Q: The target is a bacterial molybdopterin synthase sulfur carrier subunit: MKIELLLFASLKEKVGKSQVVVETNEHCTVQSLLDALFIQHPATNPFAKSIVVSVNREFADRGQVIQANDEVAIFPPVSGG

The starting design is a 91-residue minibinder: NEEKERAEKFIDKLLDMIENALDNPDLDVEVVVDIFEYMIKILIEDGIKNKKLIKRAKKVIKRFQKRFEKRLNDDQKKRLDYFLKMADKLQ

Co-folded model of the target and the binder:
């Protein structure tokens, strides 16, 4: 299963792209997706605990299951830093 | 429909998040500008014509610009101006 991530601000800068595709298994959660991102792009790891995630235009918990064709956006925190 | 209503509620929550951070000097201006760009993309893609929501978004941008004017670079100013122009076209 392939999931398209939208990346913002410093996440976009660390990855060098505004979008990345992450390959996952059938039972991908938000947390497992983030773990895969951090493995592929270790420079994003400093944001690991503070990232805010949305799935299909709704803020998501890290345990939420992701489906194929879901729109996933990940944001560094608006404040703090 | 339910998809538009969900997107409108999401935009309201994004605006809440920005407004709640306006008093924090540690606010990351690039995150805020990127979030506004995402909002305009959603408004266009989902065909949202909710005048109240668009008016709120414009008000929040103007408050953000006023508060953080000295910390915005030329690129960020242009990106916010683009949002305001596109928001006017959606009404």
């Amino acid at each position: 299963m392939k999931i398209e991530l939208l990346l913002f601000a410093s996440l976009k800068e660390k990855v060098g792209k505004s979008q990345v595709v992450v390959e996952t298994n059938e039972h991908c959660t938000v947390q497992s997706l983030l773990d895969a991102l951090f493995i592929q792009h270790p420079a994003t790891n400093p944001f690991a605990k503070s990232i805010v995630v949305s799935v299909n235009r709704e803020f998501a918990d890290r345990g939420q299951v992701i489906q194929a064709n879901d729109e996933v956006a990940i944001f560094p925190p608006v404040s703090g830093g | 429909n339910e998809e538009k209503e969900r997107a409108e509620k999401f935009i309201d929550k994004l605006l809440d998040m920005i407004e709640n951070a306006l008093d924090n000097p540690d606010l990351d201006v690039e995150v805020v500008v990127d979030i506004f760009e995402y909002m305009i993309k959603i408004l266009i893609e989902d065909g949202i014509k909710n005048k109240k929501l668009i008016k709120r978004a414009k008000k929040v941008i103007k408050r953000f610009q006023k508060r953080f004017e000295k910390r915005l670079n030329d690129d960020q100013k242009k990106r916010l101006d683009y949002f305001l122009k596109m928001a006017d076209k959606l009404q």

How does it sit?

A: Mainly through its first two helices and their connecting loop. On helix 1, binder F10 lies against target S54, R57, E58 and F59. The loop forms backbone hydrogen bonds with target V78 and G80. On helix 2, binder V31, I35 and Y38 cover a nonpolar patch including target F8, A9, F75 and P76, while binder D34 pairs with target K12, and binder E45 and D46 with target R57. All structures and binding outcomes here are computed, not measured.

Q: What does R6Y do in helix 1?

A: Predicted binding is reduced. Binder R6 rests against target E58, whereas tyrosine only grazes target R57. Losing a positive charge beside an acidic residue may be the cost. The starting design remains the current lead.

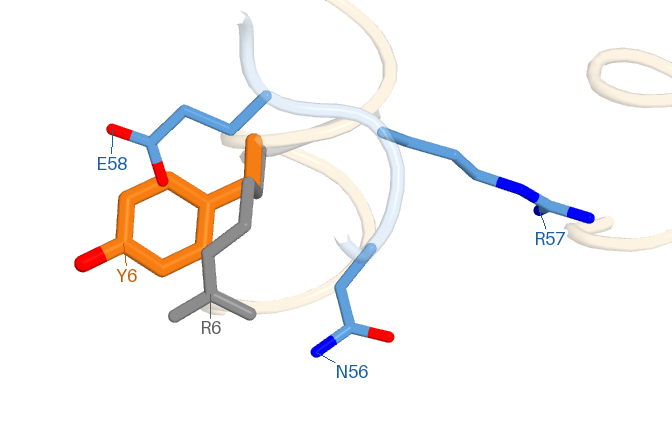
R6Y near target N56, R57 and E58, with the old side chain gray, the new one orange and target residues blue. These views use one predicted model apiece and draw its polar contacts as dashes; the discussion ignores those that don't recur across predictions.

Q: And A7R, next door?

A: It is predicted to be neutral and is not kept. Alanine hardly reaches target R57. Arginine lies against it and hydrogen-bonds to the target's N56 backbone, but the neighboring positive charges may cancel that benefit.

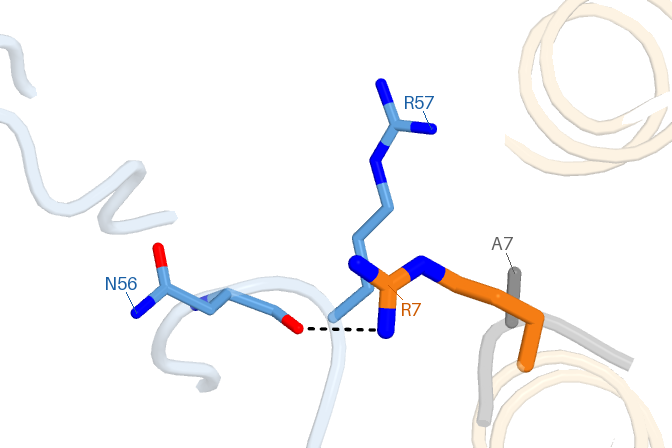
A7R beside target N56 and R57.

Q: What about K13R?

A: Predicted binding is essentially unchanged, so lysine stays. Both long, basic side chains lean on target F59, apparently doing the same job.

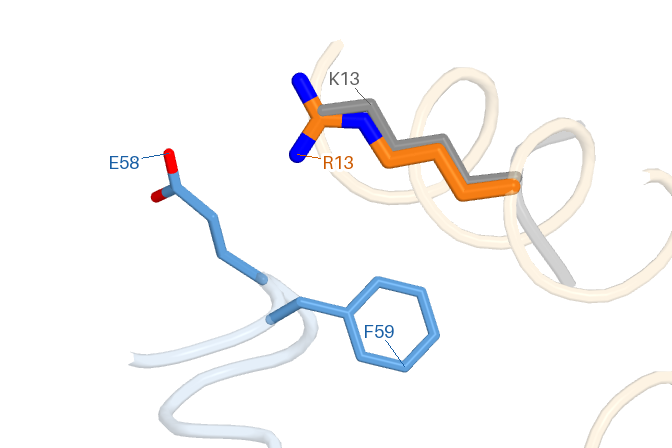
K13R near target E58 and F59.

Q: How does F10E fare?

A: It brings a large predicted loss. Glutamate hydrogen-bonds to target S54 and still touches R57 and F59, but gives up E58. Binder Y38 also loses target L6 and E71. A hydrogen bond seems poor compensation for replacing a broad aromatic ring with a charge.

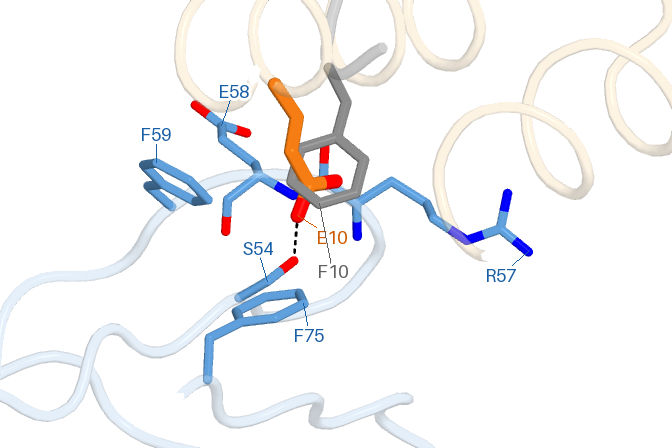
F10E among target S54, R57, E58, F59 and F75.

Q: What happens with L14G/D26S/Y38G/D46L?

A: The predicted effect is strongly negative, and the mutant cannot be placed reliably. The glycines remove binder L14 from target F59 and binder Y38 from target L6, F8, A73, F75 and E71, and may weaken both helices. That is a plausible cause, though the loop edit and the removal of D46's salt bridge come with it.

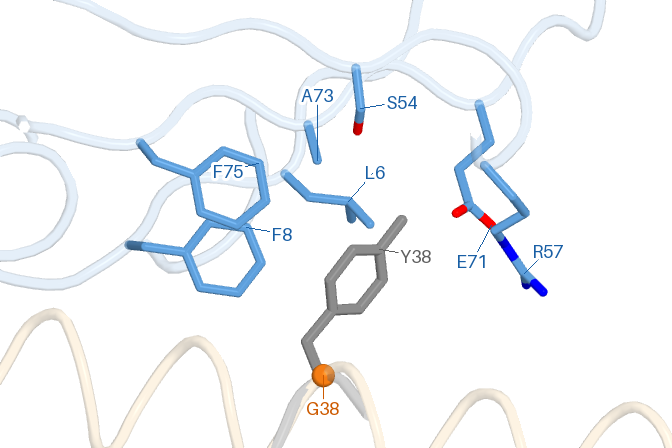
Y38G laid onto the earlier pose, near target L6, F8, E71, A73 and F75.

Q: And D46L/K49R?

A: Predicted binding is improved, and this mutant becomes the current lead. Binder position 46 trades its salt bridge with target R57 for a faint touch, position 49 has no steady contact either way, and binder A21 gains contact with target V78. These contacts do not clearly explain the gain, and neither edit can be credited alone.

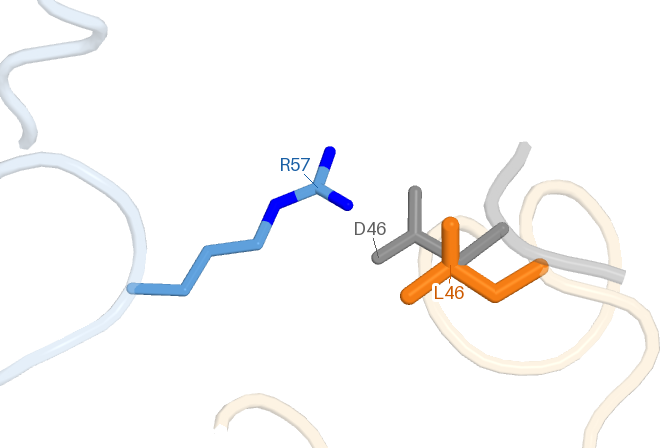
D46L beside target R57.

Q: What does V31L do in helix 2?

A: It gives a predicted gain and is carried forward. Leucine keeps valine's contacts with target A9, P76 and V78 and reaches F8 too, although binder F10 slips from target E58. The longer side chain probably fills this nonpolar patch better.

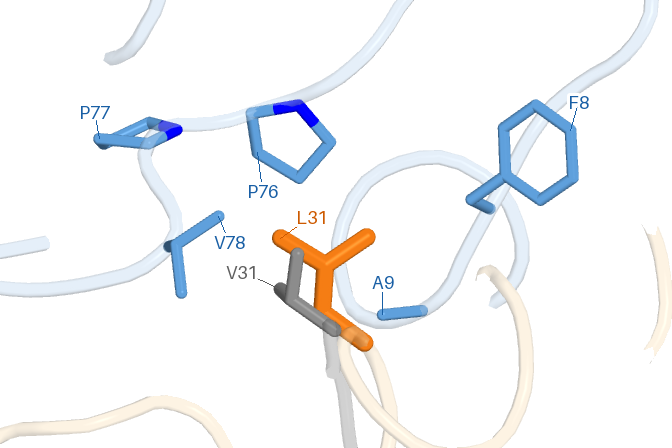
V31L against target F8, A9, P76 and V78.

Q: How about F10M/D26F/L27I/L31T?

A: Predicted binding is sharply reduced. Binder position 10 loses target S54, position 31 loses F8, and position 27 now only brushes V78 and S79. Binder Y38 also parts from target L6 and A73. A backbone hydrogen bond from binder F26 to target G80 apparently cannot offset such widespread loosening.

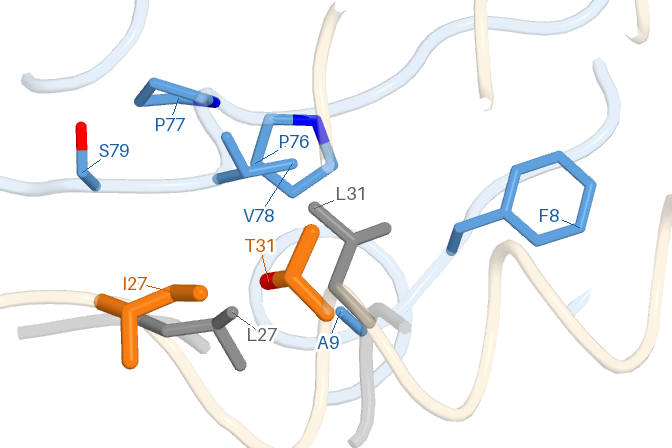
L31T and L27I near target F8, A9, P76, V78 and S79.

Q: And L31A alone?

A: It is predicted to be deleterious. Where leucine meets target F8, A9, P76 and V78, alanine just skims A9 and V78. Together with the valine comparison, this suggests that the patch rewards leucine's reach.

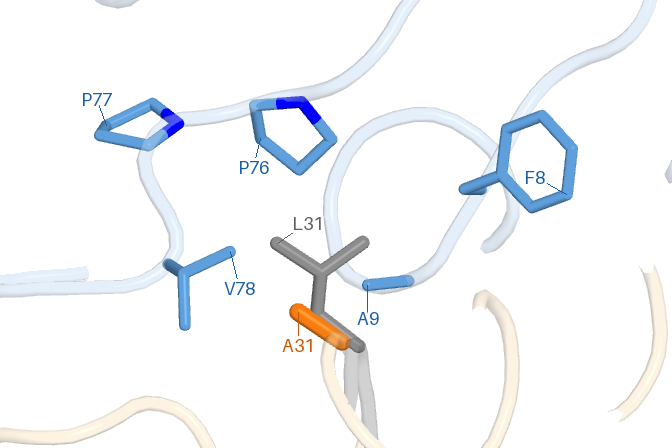
L31A facing target F8, A9, P76 and V78.

Q: What comes of A21N/D26E/D28N/E30M, around the loop?

A: The predicted effect is positive, making this the current lead. Binder N21 exchanges alanine's contact with target V78 for a hydrogen bond to S79, and binder E26 bonds to target G80 backbone to backbone. Binder N28 keeps its backbone bond to target V78, nestles against that residue and adds a hydrogen bond to the P77 backbone. Binder M30 touches target E13 as well as A9, while binder N24 loosens from target S79. The extra bonds may help, as may removing an acid near target E13, but no edit is isolated.

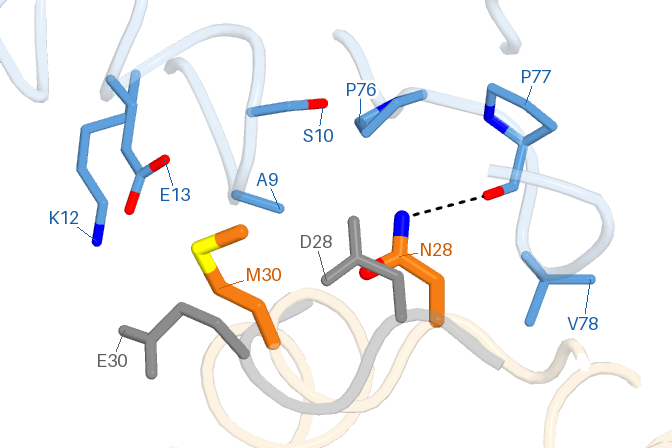
D28N and E30M near target A9, E13, P77 and V78.

Q: What about K13L/D34V/Y38R/I42W?

A: The predicted loss is large, with no trustworthy binding pose. Valine cannot reproduce binder D34's salt bridge to target K12 or its hydrogen bond to the A9 backbone, and Y38R brings charge to a mostly nonpolar patch. Either could hurt, as could the edits facing target F59 and R57.

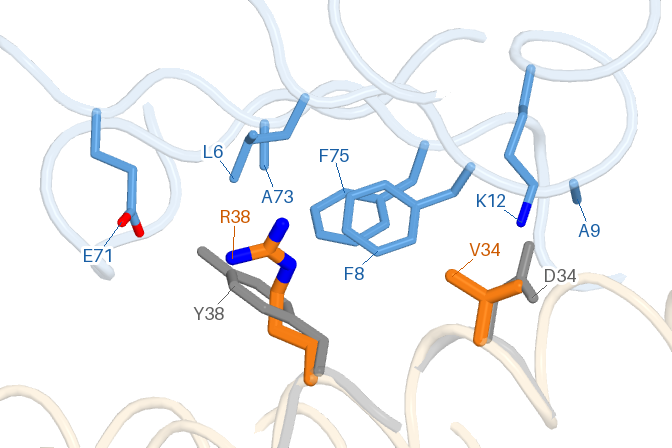
Y38R and D34V laid onto the earlier pose, near target F8, A9, K12 and F75.

Q: And R6V/F10R/E26D/L46M?

A: This mutant is predicted to be strongly deleterious, and its placement is uncertain. In the current lead, binder R6 touches target E58 and hydrogen-bonds to the N56 backbone, a bond valine's side chain cannot make. F10R also puts a positive charge beside target R57. These look costlier than the edits at 26 and 46, though that is an inference.

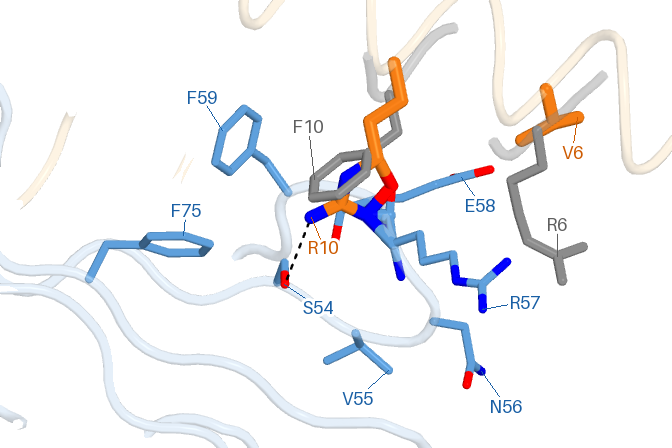
F10R and R6V near target S54, N56, R57, E58 and F59.

Q: How does F10E/E26L/L31G/E45Q fare?

A: Predicted binding is greatly reduced, and no dependable pose emerges. F10E already gives a large predicted loss alone. Here the binder also loses its leucine against target A9, F75, P76 and V78, and the charge pairing E45 with target R57. E26L's contribution is unclear.

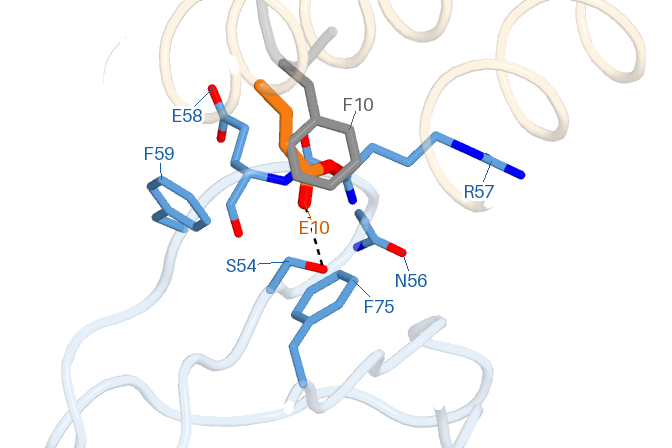
F10E near target S54, R57 and F59.

Q: What does M17I do in helix 1?

A: The predicted effect is neutral, so methionine stays. In the current lead it touches target V78, and isoleucine touches F59 as well. Either nonpolar side chain seems adequate, and the added contact brings no evident benefit.

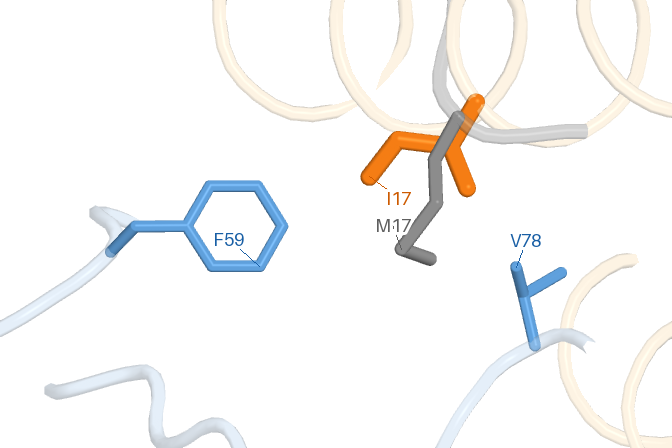
M17I between target F59 and V78.

Q: And F10W/L27N?

A: There is a large predicted loss, without a convincing pose. Tryptophan may be too bulky for phenylalanine's place against target S54, R57 and F59, while asparagine removes a nonpolar partner of target V78. The two effects cannot be separated.

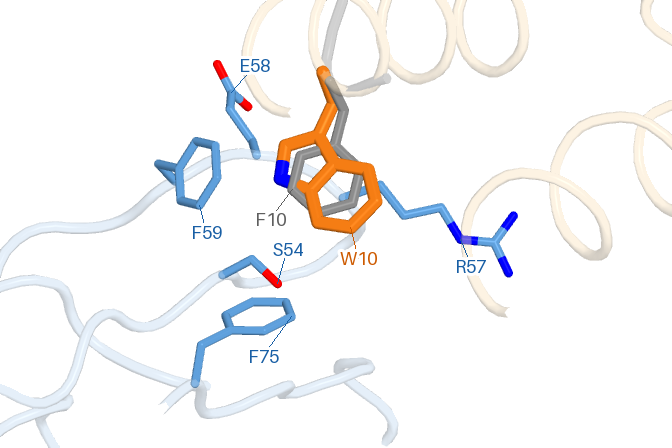
F10W laid onto the earlier pose, near target S54, R57 and F59.

Q: What happens with E26D/L27R/L31F/I42V?

A: The predicted effect is heavily negative, and the binding arrangement is unresolved. Arginine replaces a leucine against target V78, and phenylalanine may overfill the space beside target F75 and P76. The mutant also shortens the binder residues facing target G80 and R57, so crowding is only one possibility.

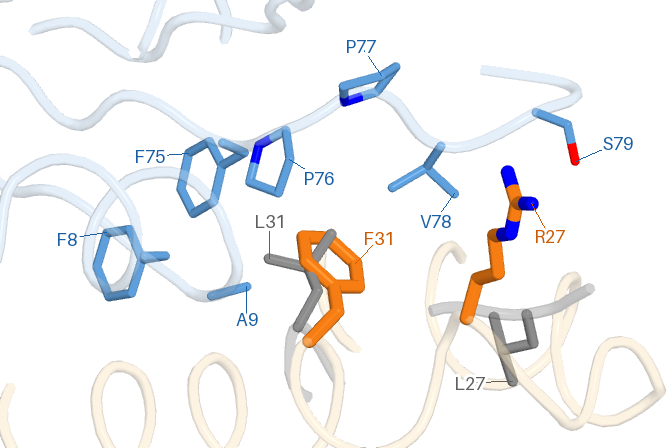
L31F and L27R near target A9, F75, P76 and V78.

Q: How about L14E/N24P/D34E/I42V?

A: Predicted binding is much reduced, again with no reliable placement. L14E puts a charge against target F59, and proline may distort the loop near target S79. D34E keeps its charge, but its length may spoil the fit to target F8, A9 and K12, while I42V offers target R57 less surface. No single cause is established.

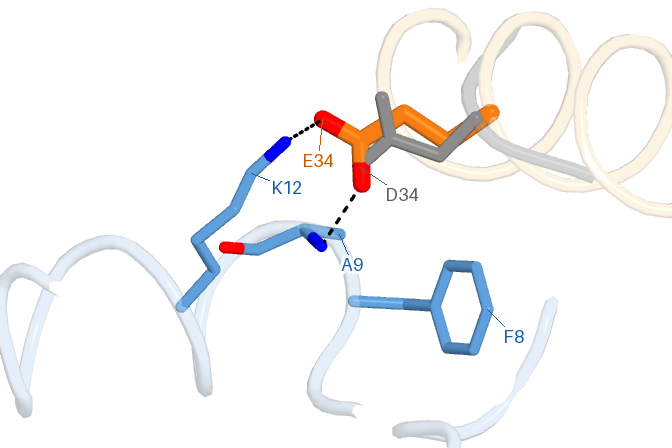
D34E near target F8, A9 and K12.

Q: And K13Q/M17I?

A: Predicted binding is about the same, and neither edit is kept. Glutamine lies against target F59 as lysine does, and isoleucine again touches F59 and V78. Since M17I alone is also predicted to be neutral, binder position 13 seems not to need its charge.

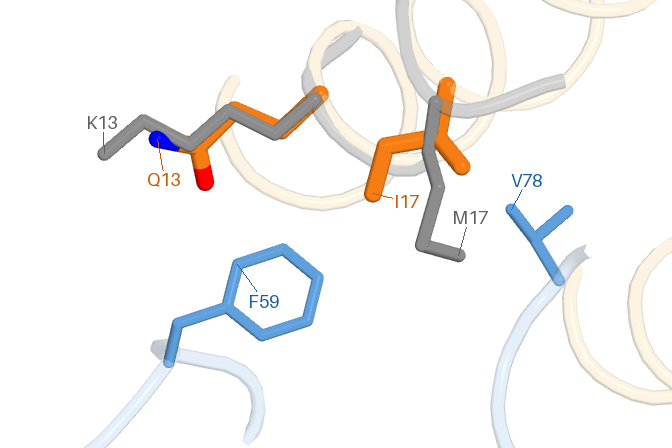
M17I and K13Q beside target F59 and V78.

Q: What does R6H/F10I do?

A: It is predicted to be highly deleterious. Histidine hydrogen-bonds to target E58 instead of the N56 backbone, and isoleucine keeps target R57 and F59 but loses S54. Binder L14 gains target F75, yet binder Y38 loses target L6 and A73. Y38 also loosens in the posed mutants carrying F10E or F10M, hinting that F10 helps seat helix 2, though R6H may contribute here.

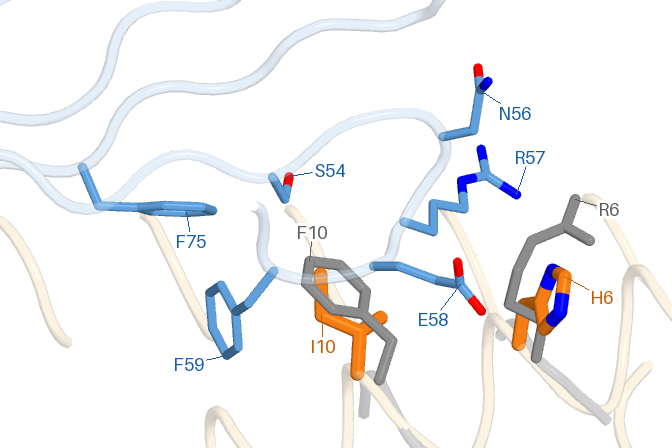
F10I and R6H near target S54, N56, R57, E58 and F59.

Q: Which design is best overall?

A: The one carrying A21N/D26E/D28N/E30M/V31L/D46L/K49R. Its predicted binding is greatly improved over the start, and its interface is modelled with confidence. Its sequence is: NEEKERAEKFIDKLLDMIENNLDNPELNVMLVVDIFEYMIKILIELGIRNKKLIKRAKKVIKRFQKRFEKRLNDDQKKRLDYFLKMADKLQ

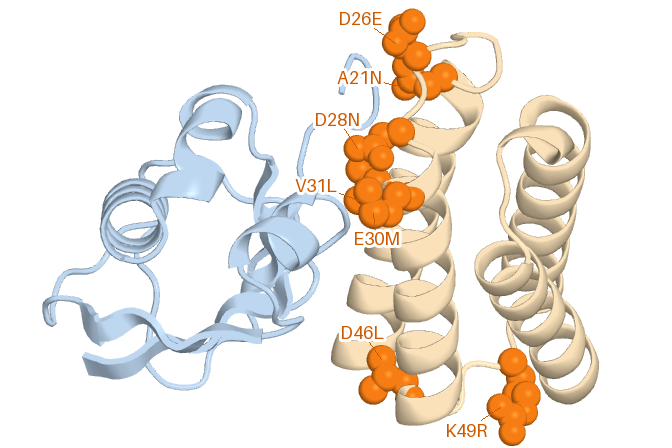
The final complex, with the target pale blue, the binder pale orange and side chains that differ from the start as orange spheres.

Q: What does this target want from a binder?

A: The predictions favor a nonpolar core with well-placed polar contacts around it. The clearest preferences are phenylalanine at binder position 10, against target S54, R57 and F59, and leucine at 31, against target A9, F75, P76 and V78. Arginine at 6 is favored over tyrosine beside target E58.

The modelled interface also uses binder Y38 over target L6, F8, A73 and F75, nonpolar L14, L27, I35 and I42, and acidic D34 and E45 opposite target K12 and R57. Their individual importance is less certain, since none is edited alone. Binder N21, E26 and N28 hydrogen-bond along the target's tail, and arrive with M30 as a favorable set. Positions 13 and 17 tolerate the similar-sized replacements tried, and the salt bridge at 46 appears dispensable.

The predictions argue against an acid at 10 or a small side chain at 31 and, more tentatively, against charges, glycines or oversized rings in the nonpolar core.